Reshaping a helical minibinder against Cas2

The starting design is a 77-residue helical minibinder that lies against the strands and a neighbouring helix of Cas2, a CRISPR-associated endoribonuclease from Acetobacteraceae.

Target: MKAEETRFLWLIIFFDLPVRTKIQRRQAAQFRNFLRDDGFIMLQYSVYVRVGRGQDSLDKHLRRVRTALPKEGSVRALQVTDKQYGRMEIMLGLAKKTEGIGTKQMVLL

Starting design: SNFLSKEELIPILKMAISQAKKQMKDAGVKDKKYEKILKEAEETYKKAEAGEDVSKDEIIMAILLLVYVMRKIAEMQ

A model of the two together, with the target as the first chain:
Amino acid sequence: MKAEETRFLWLIIFFDLPVRTKIQRRQAAQFRNFLRDDGFIMLQYSVYVRVGRGQDSLDKHLRRVRTALPKEGSVRALQVTDKQYGRMEIMLGLAKKTEGIGTKQMVLL
Amino acid sequence: SNFLSKEELIPILKMAISQAKKQMKDAGVKDKKYEKILKEAEETYKKAEAGEDVSKDEIIMAILLLVYVMRKIAEMQ
């Protein structure tokens, strides 16, 4: 049983699919269309991201991606917590959100 | 839990580096901050691939910083 403390999770799909033949190009396009239809946002043709509420939502979308995998190439999925994603924003100097963490002394980094 | 091992994270970092580098080139982006993120991610990848002492958290952060770069470039398009 996973803890309920995780509010939102980020699911990032990275893939490298062959596109030399007509069939391969069609399969790659079908996979990208599947991701878009399942609520992923394209960052570039081979990287898609989706937000999920809790681990159960993430697991559901991972199962759906697994059913739509193309026959060739590689597909990799990375999940991160909203807190890990927020740490990245702080490291980048986008720290206006630290003013929104209660009392302005929250940035621990 | 879907915790990935270092061995599973390293290929993802390699893919993210390649994709961010291509996207920066195709978009003509020369931002010093993004170039630094890319350079540091490449250094992290080389250390991790060589079996040097790199934590999973360091690898994940490098990947996330690259995802940020790719997202920001996509927003410019």

The binder's first and third helices meet over the target's Phe14. The third continues across the target's Met88 and Leu92 and forms a salt bridge with its Arg87, while the binder's Gln19 and Gln23 hydrogen-bond to Cas2 backbone. All structures and binding effects here come from calculation, not experiment. Each trial swaps binder residues in the working design, the best so far.

1. Tryptophan in place of Leu65, with arginine in place of Val67, is predicted to be strongly deleterious. Leu65 rests on the target's Met88 and Leu92, and Val67 on its Ile12 and Phe14. The variant finds no reliable pose. Burying a charge at 67 is a plausible cause, though the bulky tryptophan could contribute.

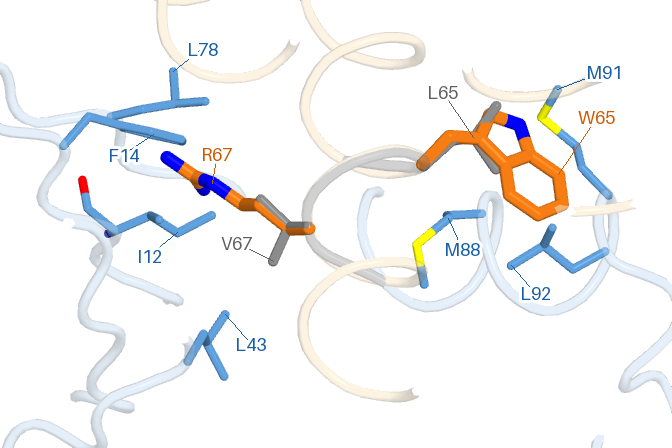
Trp65 and Arg67 laid onto the earlier pose near Cas2 Ile12, Phe14, Met88 and Leu92, with old side chains gray, new ones orange and target residues blue. The close-ups each come from a single predicted structure, whose polar contacts are dashed; some don't hold up in repeat predictions, and the text doesn't count them.

2. With leucine in place of Ile12 and isoleucine in place of Val67, we expect a much weaker binder. Both keep their partners, yet the binder's Pro11, Ala16 and Gln19 lose packing against the target's Arg76, Phe14 and Val47, respectively. Small changes of shape here may unseat the first helix.

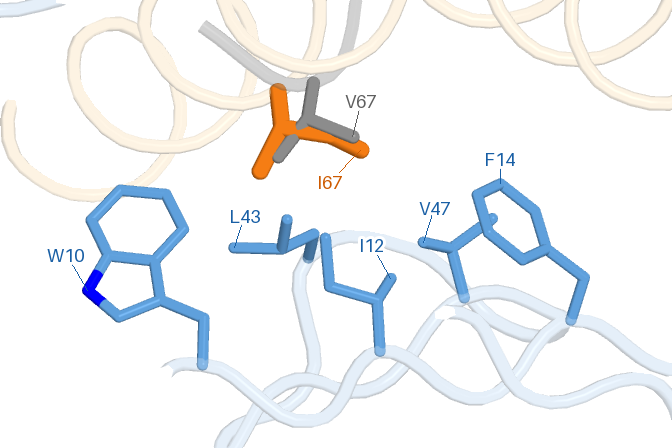
Isoleucine in place of Val67, beside Cas2 Ile12 and Phe14.

3. The calculation strongly disfavors aspartate in place of Pro11 together with glutamine in place of Asp57. Pro11 leans on the target's Arg76, and Asp57 pairs with its Arg87. Glutamine cannot keep that salt bridge, but with no dependable pose the two swaps cannot be told apart.

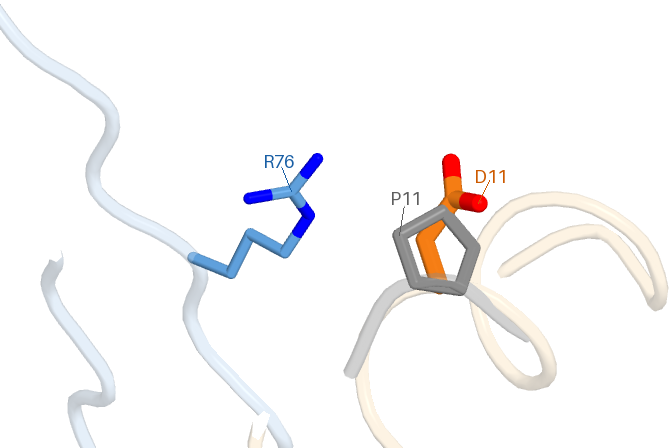
Aspartate in place of Pro11, near Cas2 Arg76.

4. Isoleucine in place of Ala16 and glycine in place of Ile63 are together predicted to be highly deleterious. Both original residues touch the target's Phe14, and Ile63 also reaches its Leu78. No convincing complex emerges. Isoleucine may crowd the ring, while glycine removes packing and tends to loosen a helix.

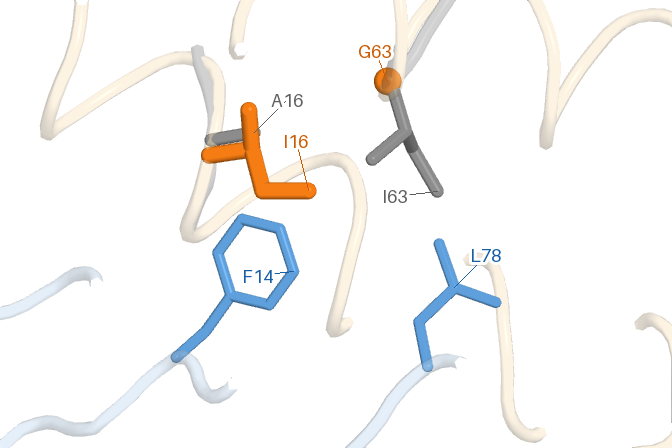
Ile16 and Gly63 laid onto the earlier pose, by Cas2 Phe14 and Leu78.

5. Aspartate in place of Asn2, with tryptophan in place of Tyr68, is predicted to be neutral. Position 2 gives up only a glancing contact with the target's Gln79. The larger ring at 68 stays on the target's Leu92 and trades its Leu94 for Met88, apparently an even exchange. The starting design remains the working design.

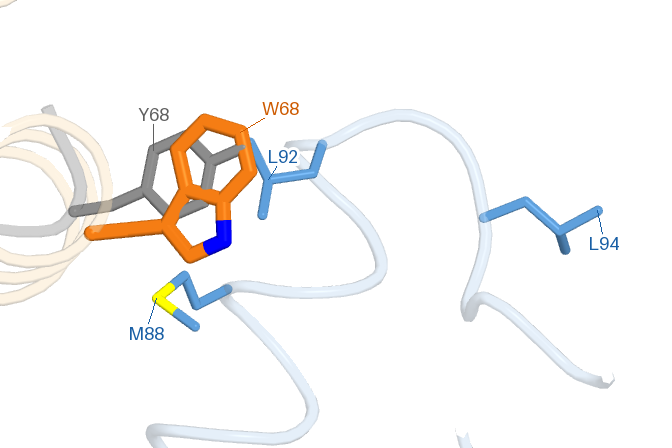
Tryptophan in place of Tyr68, with Cas2 Met88, Leu92 and Leu94.

6. Glutamate in place of Lys33 and histidine in place of Met61 give what is expected to be a weaker binder. Position 33 loses its hydrogen bond to the backbone of the target's Leu92. Methionine spans the target's Gln84, Arg87, Met88 and Met91, whereas histidine reaches only Met91. The pose shifts, and the binder's Arg71 gains a salt bridge to Cas2 Glu89 while Asp57 loses its own.

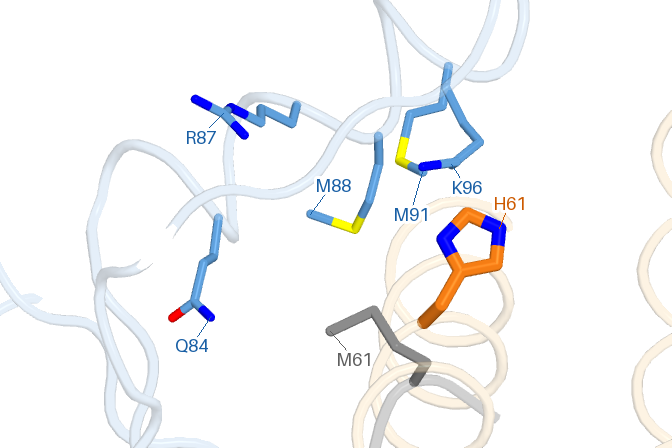
Histidine in place of Met61, among Cas2 Gln84, Arg87, Met88 and Met91.

7. Lysine in place of Phe3, with threonine in place of Pro11, is predicted to be beneficial. Neither residue at 3 holds a steady contact, and threonine only grazes the target's Arg76, so direct contacts explain little. The binder's Leu4 does settle onto Cas2 Leu78, though Met15 leaves Cas2 Asp16. Both swaps enter the working design.

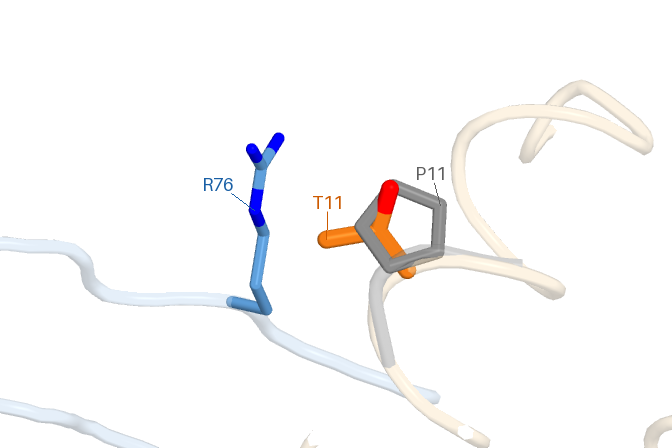
Threonine in place of Pro11, near Cas2 Arg76.

8. Isoleucine in place of Val67, now alone, is disfavored by the calculation. Valine here touches the target's Phe14 and Leu109, and isoleucine adds its Ile12 and Leu43. More contact is not necessarily a better fit: the site may have room only for valine, which would also help explain trial 2.

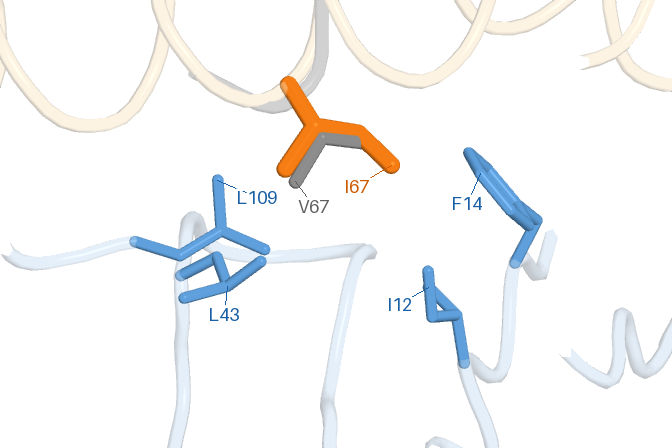
Isoleucine in place of Val67, among Cas2 Ile12, Phe14, Leu43 and Leu109.

9. Asparagine in place of Tyr68 plus leucine in place of Met70 is expected to make a far weaker binder. Asparagine stays by the target's Leu92 and also meets Met88, but a small amide is probably poor cover for such greasy side chains. Leucine keeps the target's Gln44 and loses Val47.

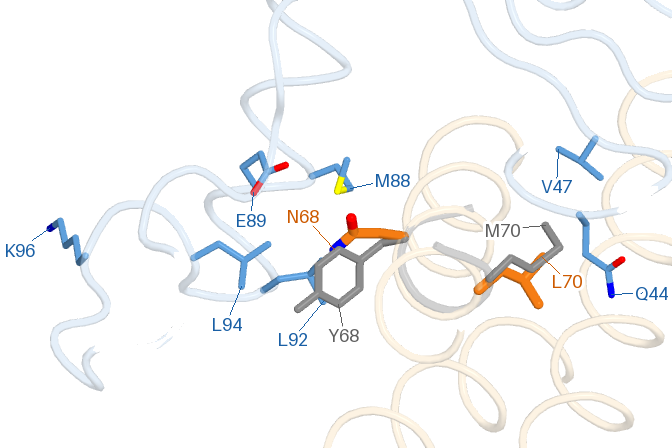
Asn68 and Leu70, with Cas2 Gln44, Val47, Met88 and Leu92.

10. Leucine in place of Ile63, with leucine in place of Glu75, is strongly disfavored by the calculation. Position 75 has no lasting contact either way. At 63, leucine keeps the target's Leu78 but lets go of Phe14, and the binder's Leu65 comes off Cas2 Met88. That makes the altered branching at 63 the likelier cause.

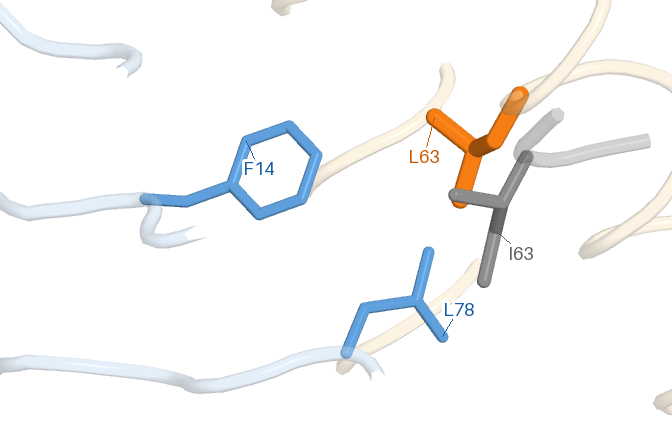
Leucine in place of Ile63, beside Cas2 Phe14 and Leu78.

11. Arginine in place of Ile63 and phenylalanine in place of Leu64 are predicted to be severely deleterious. The original pair covers the target's Phe14, Leu78, Val80, Gln84 and Met88. The variant has no trustworthy pose, perhaps because this largely nonpolar surface cannot take a charge, extra bulk, or both.

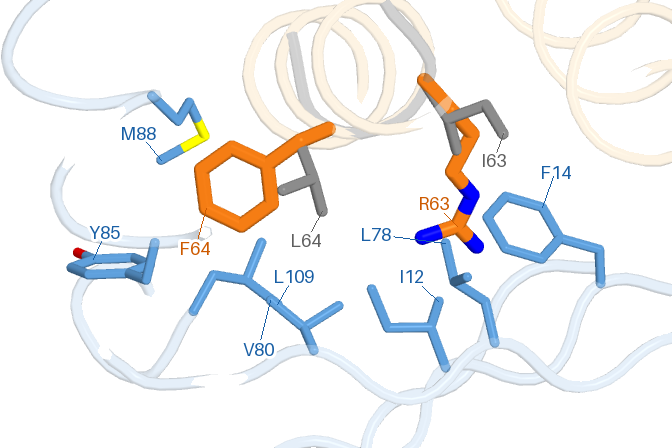
Arg63 and Phe64 laid onto the earlier pose, by Cas2 Phe14, Leu78, Val80 and Met88.

12. Threonine in place of Met15 is expected to give a much weaker binder. Methionine lies across the target's Phe14 and Phe15, while threonine makes no stable contact, and the binder's Leu65 again leaves Cas2 Met88. This single swap suggests that position 15 needs a long nonpolar side chain.

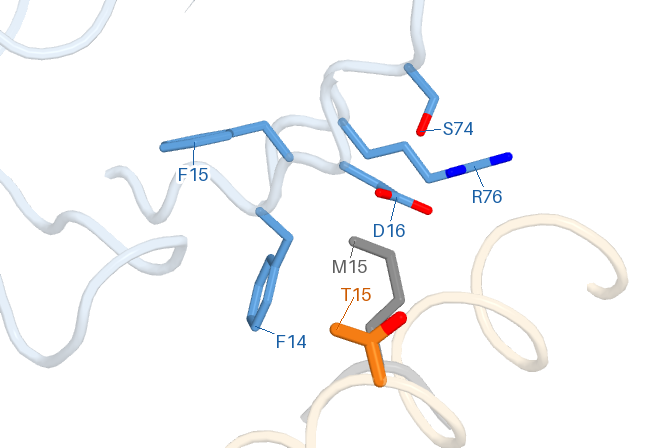
Threonine in place of Met15, near Cas2 Phe14, Phe15 and Asp16.

13. The calculation favors asparagine in place of Leu4 together with glutamate in place of Asp57. Position 4 exchanges packing on the target's Leu78 for a hydrogen bond to the backbone of its Ala77. The longer glutamate keeps the salt bridge to Cas2 Arg87 and also packs against it. Either could help, and both are carried forward.

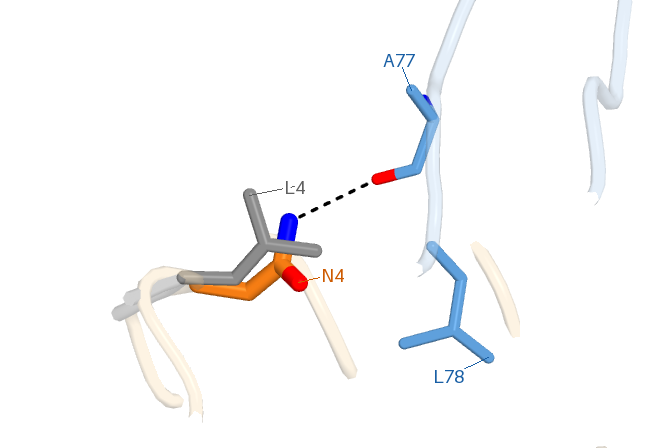
Asparagine in place of Leu4, by Cas2 Ala77 and Leu78.

14. On its own, leucine in place of Met70 is predicted to be deleterious. It keeps the target's Gln44 and Val47 and adds Leu43, but the binder's Gln19 loses its hydrogen bond to the backbone of Cas2 Phe15. The branched side chain may disturb that neighbour. The larger drop in trial 9 hints that Asn68 carries its own cost.

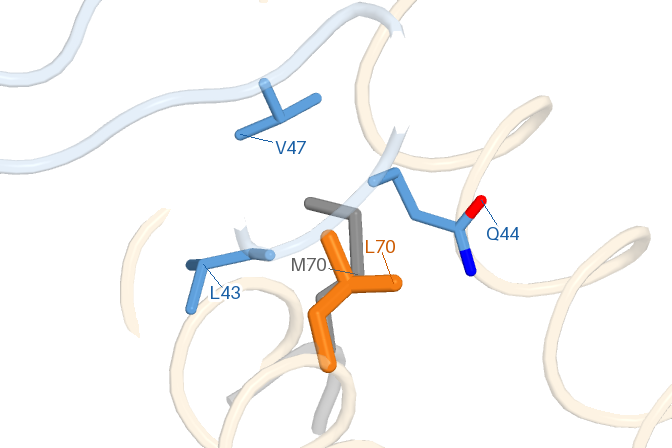
Leucine in place of Met70, with Cas2 Leu43, Gln44 and Val47.

15. With lysine in place of Leu65, the design is expected to be a stronger binder. Lysine retains the target's Met88 and Leu92 and reaches Met91 too. No salt bridge appears, so its carbon chain probably does the work, leaving the charged tip in water. Lys65 joins the working design.

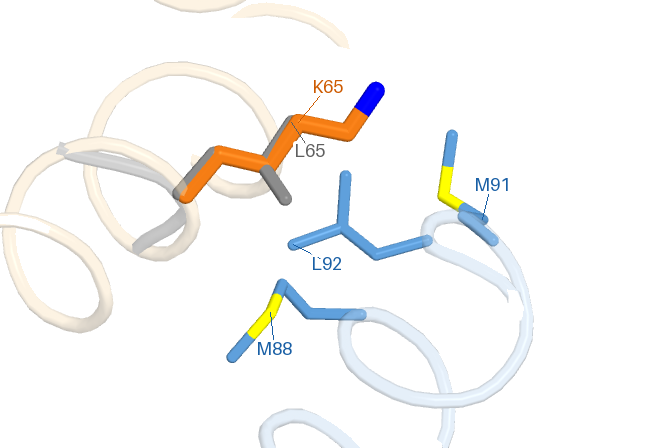
Lysine in place of Leu65, over Cas2 Met88, Met91 and Leu92.

16. Phenylalanine in place of Lys3 and aspartate in place of Glu57, both reversions, are together predicted to be neutral. Lys3 by now forms a salt bridge with the target's Asp59, which phenylalanine trades for packing on Gln79. Either acid at 57 pairs with Cas2 Arg87. Unless their effects cancel, neither choice seems decisive, and the working design stands.

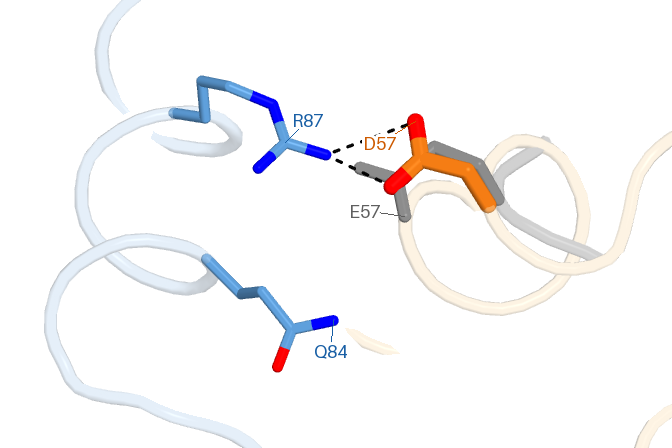
Aspartate in place of Glu57, near Cas2 Gln84 and Arg87.

17. Tyrosine in place of Lys3, with valine in place of Leu64, is disfavored by the calculation. Tyrosine loses the bridge to the target's Asp59. Leucine sits against the target's Val80, Gln84, Tyr85 and Met88, whereas valine only brushes the first three. Despite new contacts elsewhere, the binder's Met61 and Lys65 both leave Cas2 Met91. Since trial 16 tolerates an aromatic at 3, the shorter valine is the main suspect.

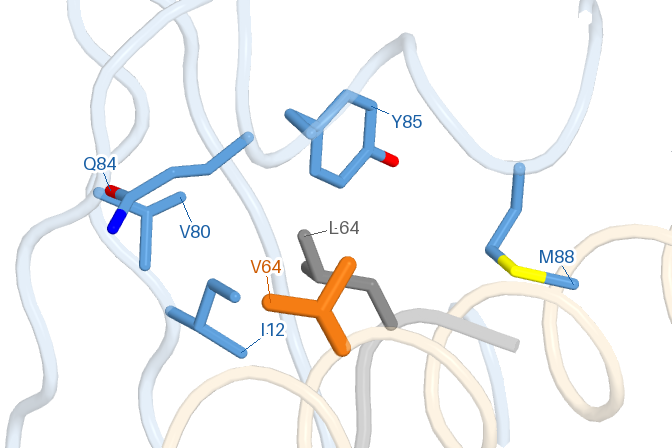
Valine in place of Leu64, among Cas2 Val80, Gln84, Tyr85 and Met88.

18. Isoleucine in place of Gln23 is predicted to be deleterious. Glutamine hydrogen-bonds to the backbone of the target's Leu43 and packs on Gln44. Isoleucine cannot make that bond and scarcely reaches Gln44, and the binder's Gln19 also loses its backbone hydrogen bond to Gln44. This spot seems to need a polar partner.

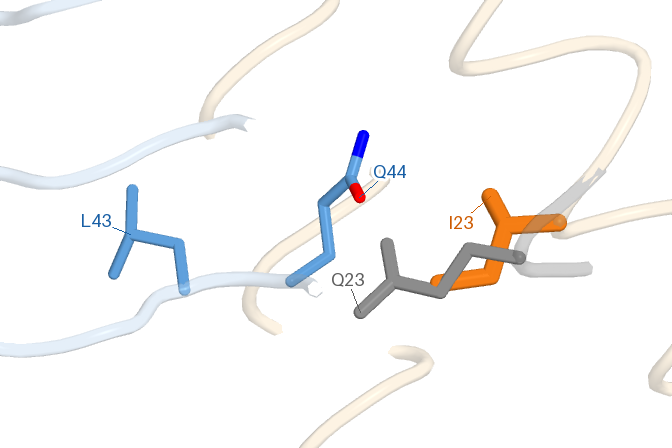
Isoleucine in place of Gln23, beside Cas2 Leu43 and Gln44.

The best design overall comes from trial 15 and carries Lys3, Asn4, Thr11, Glu57 and Lys65. It is expected to be a much stronger binder than the start, with a confidently modelled interface.

Final design: SNKNSKEELITILKMAISQAKKQMKDAGVKDKKYEKILKEAEETYKKAEAGEDVSKEEIIMAILKLVYVMRKIAEMQ

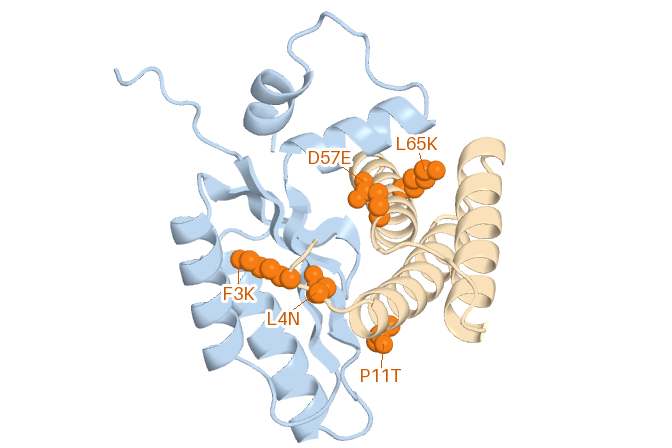
The final complex, with Cas2 pale blue, the binder pale orange and the side chains that differ from the start as orange spheres.

For this target, the predictions favor a closely fitted nonpolar core. The binder's Ile12, Met15, Ala16, Ile63 and Val67 surround the target's Phe14, with the length of Met15 and the size of Val67 best supported by single swaps. Against the target's helix around Met88, they favor methionine at 61, leucine at 64, lysine at 65 and an aromatic at 68. Around the core, they favor Gln19, Gln23 and probably Asn4 and Lys33 as hydrogen-bond partners for Cas2 backbone, flexible methionine at 70, and either acid at 57 facing the target's Arg87. They argue against charges or extra bulk in the core, shortening the side chains that reach into it, and assuming that leucine, isoleucine and valine are interchangeable.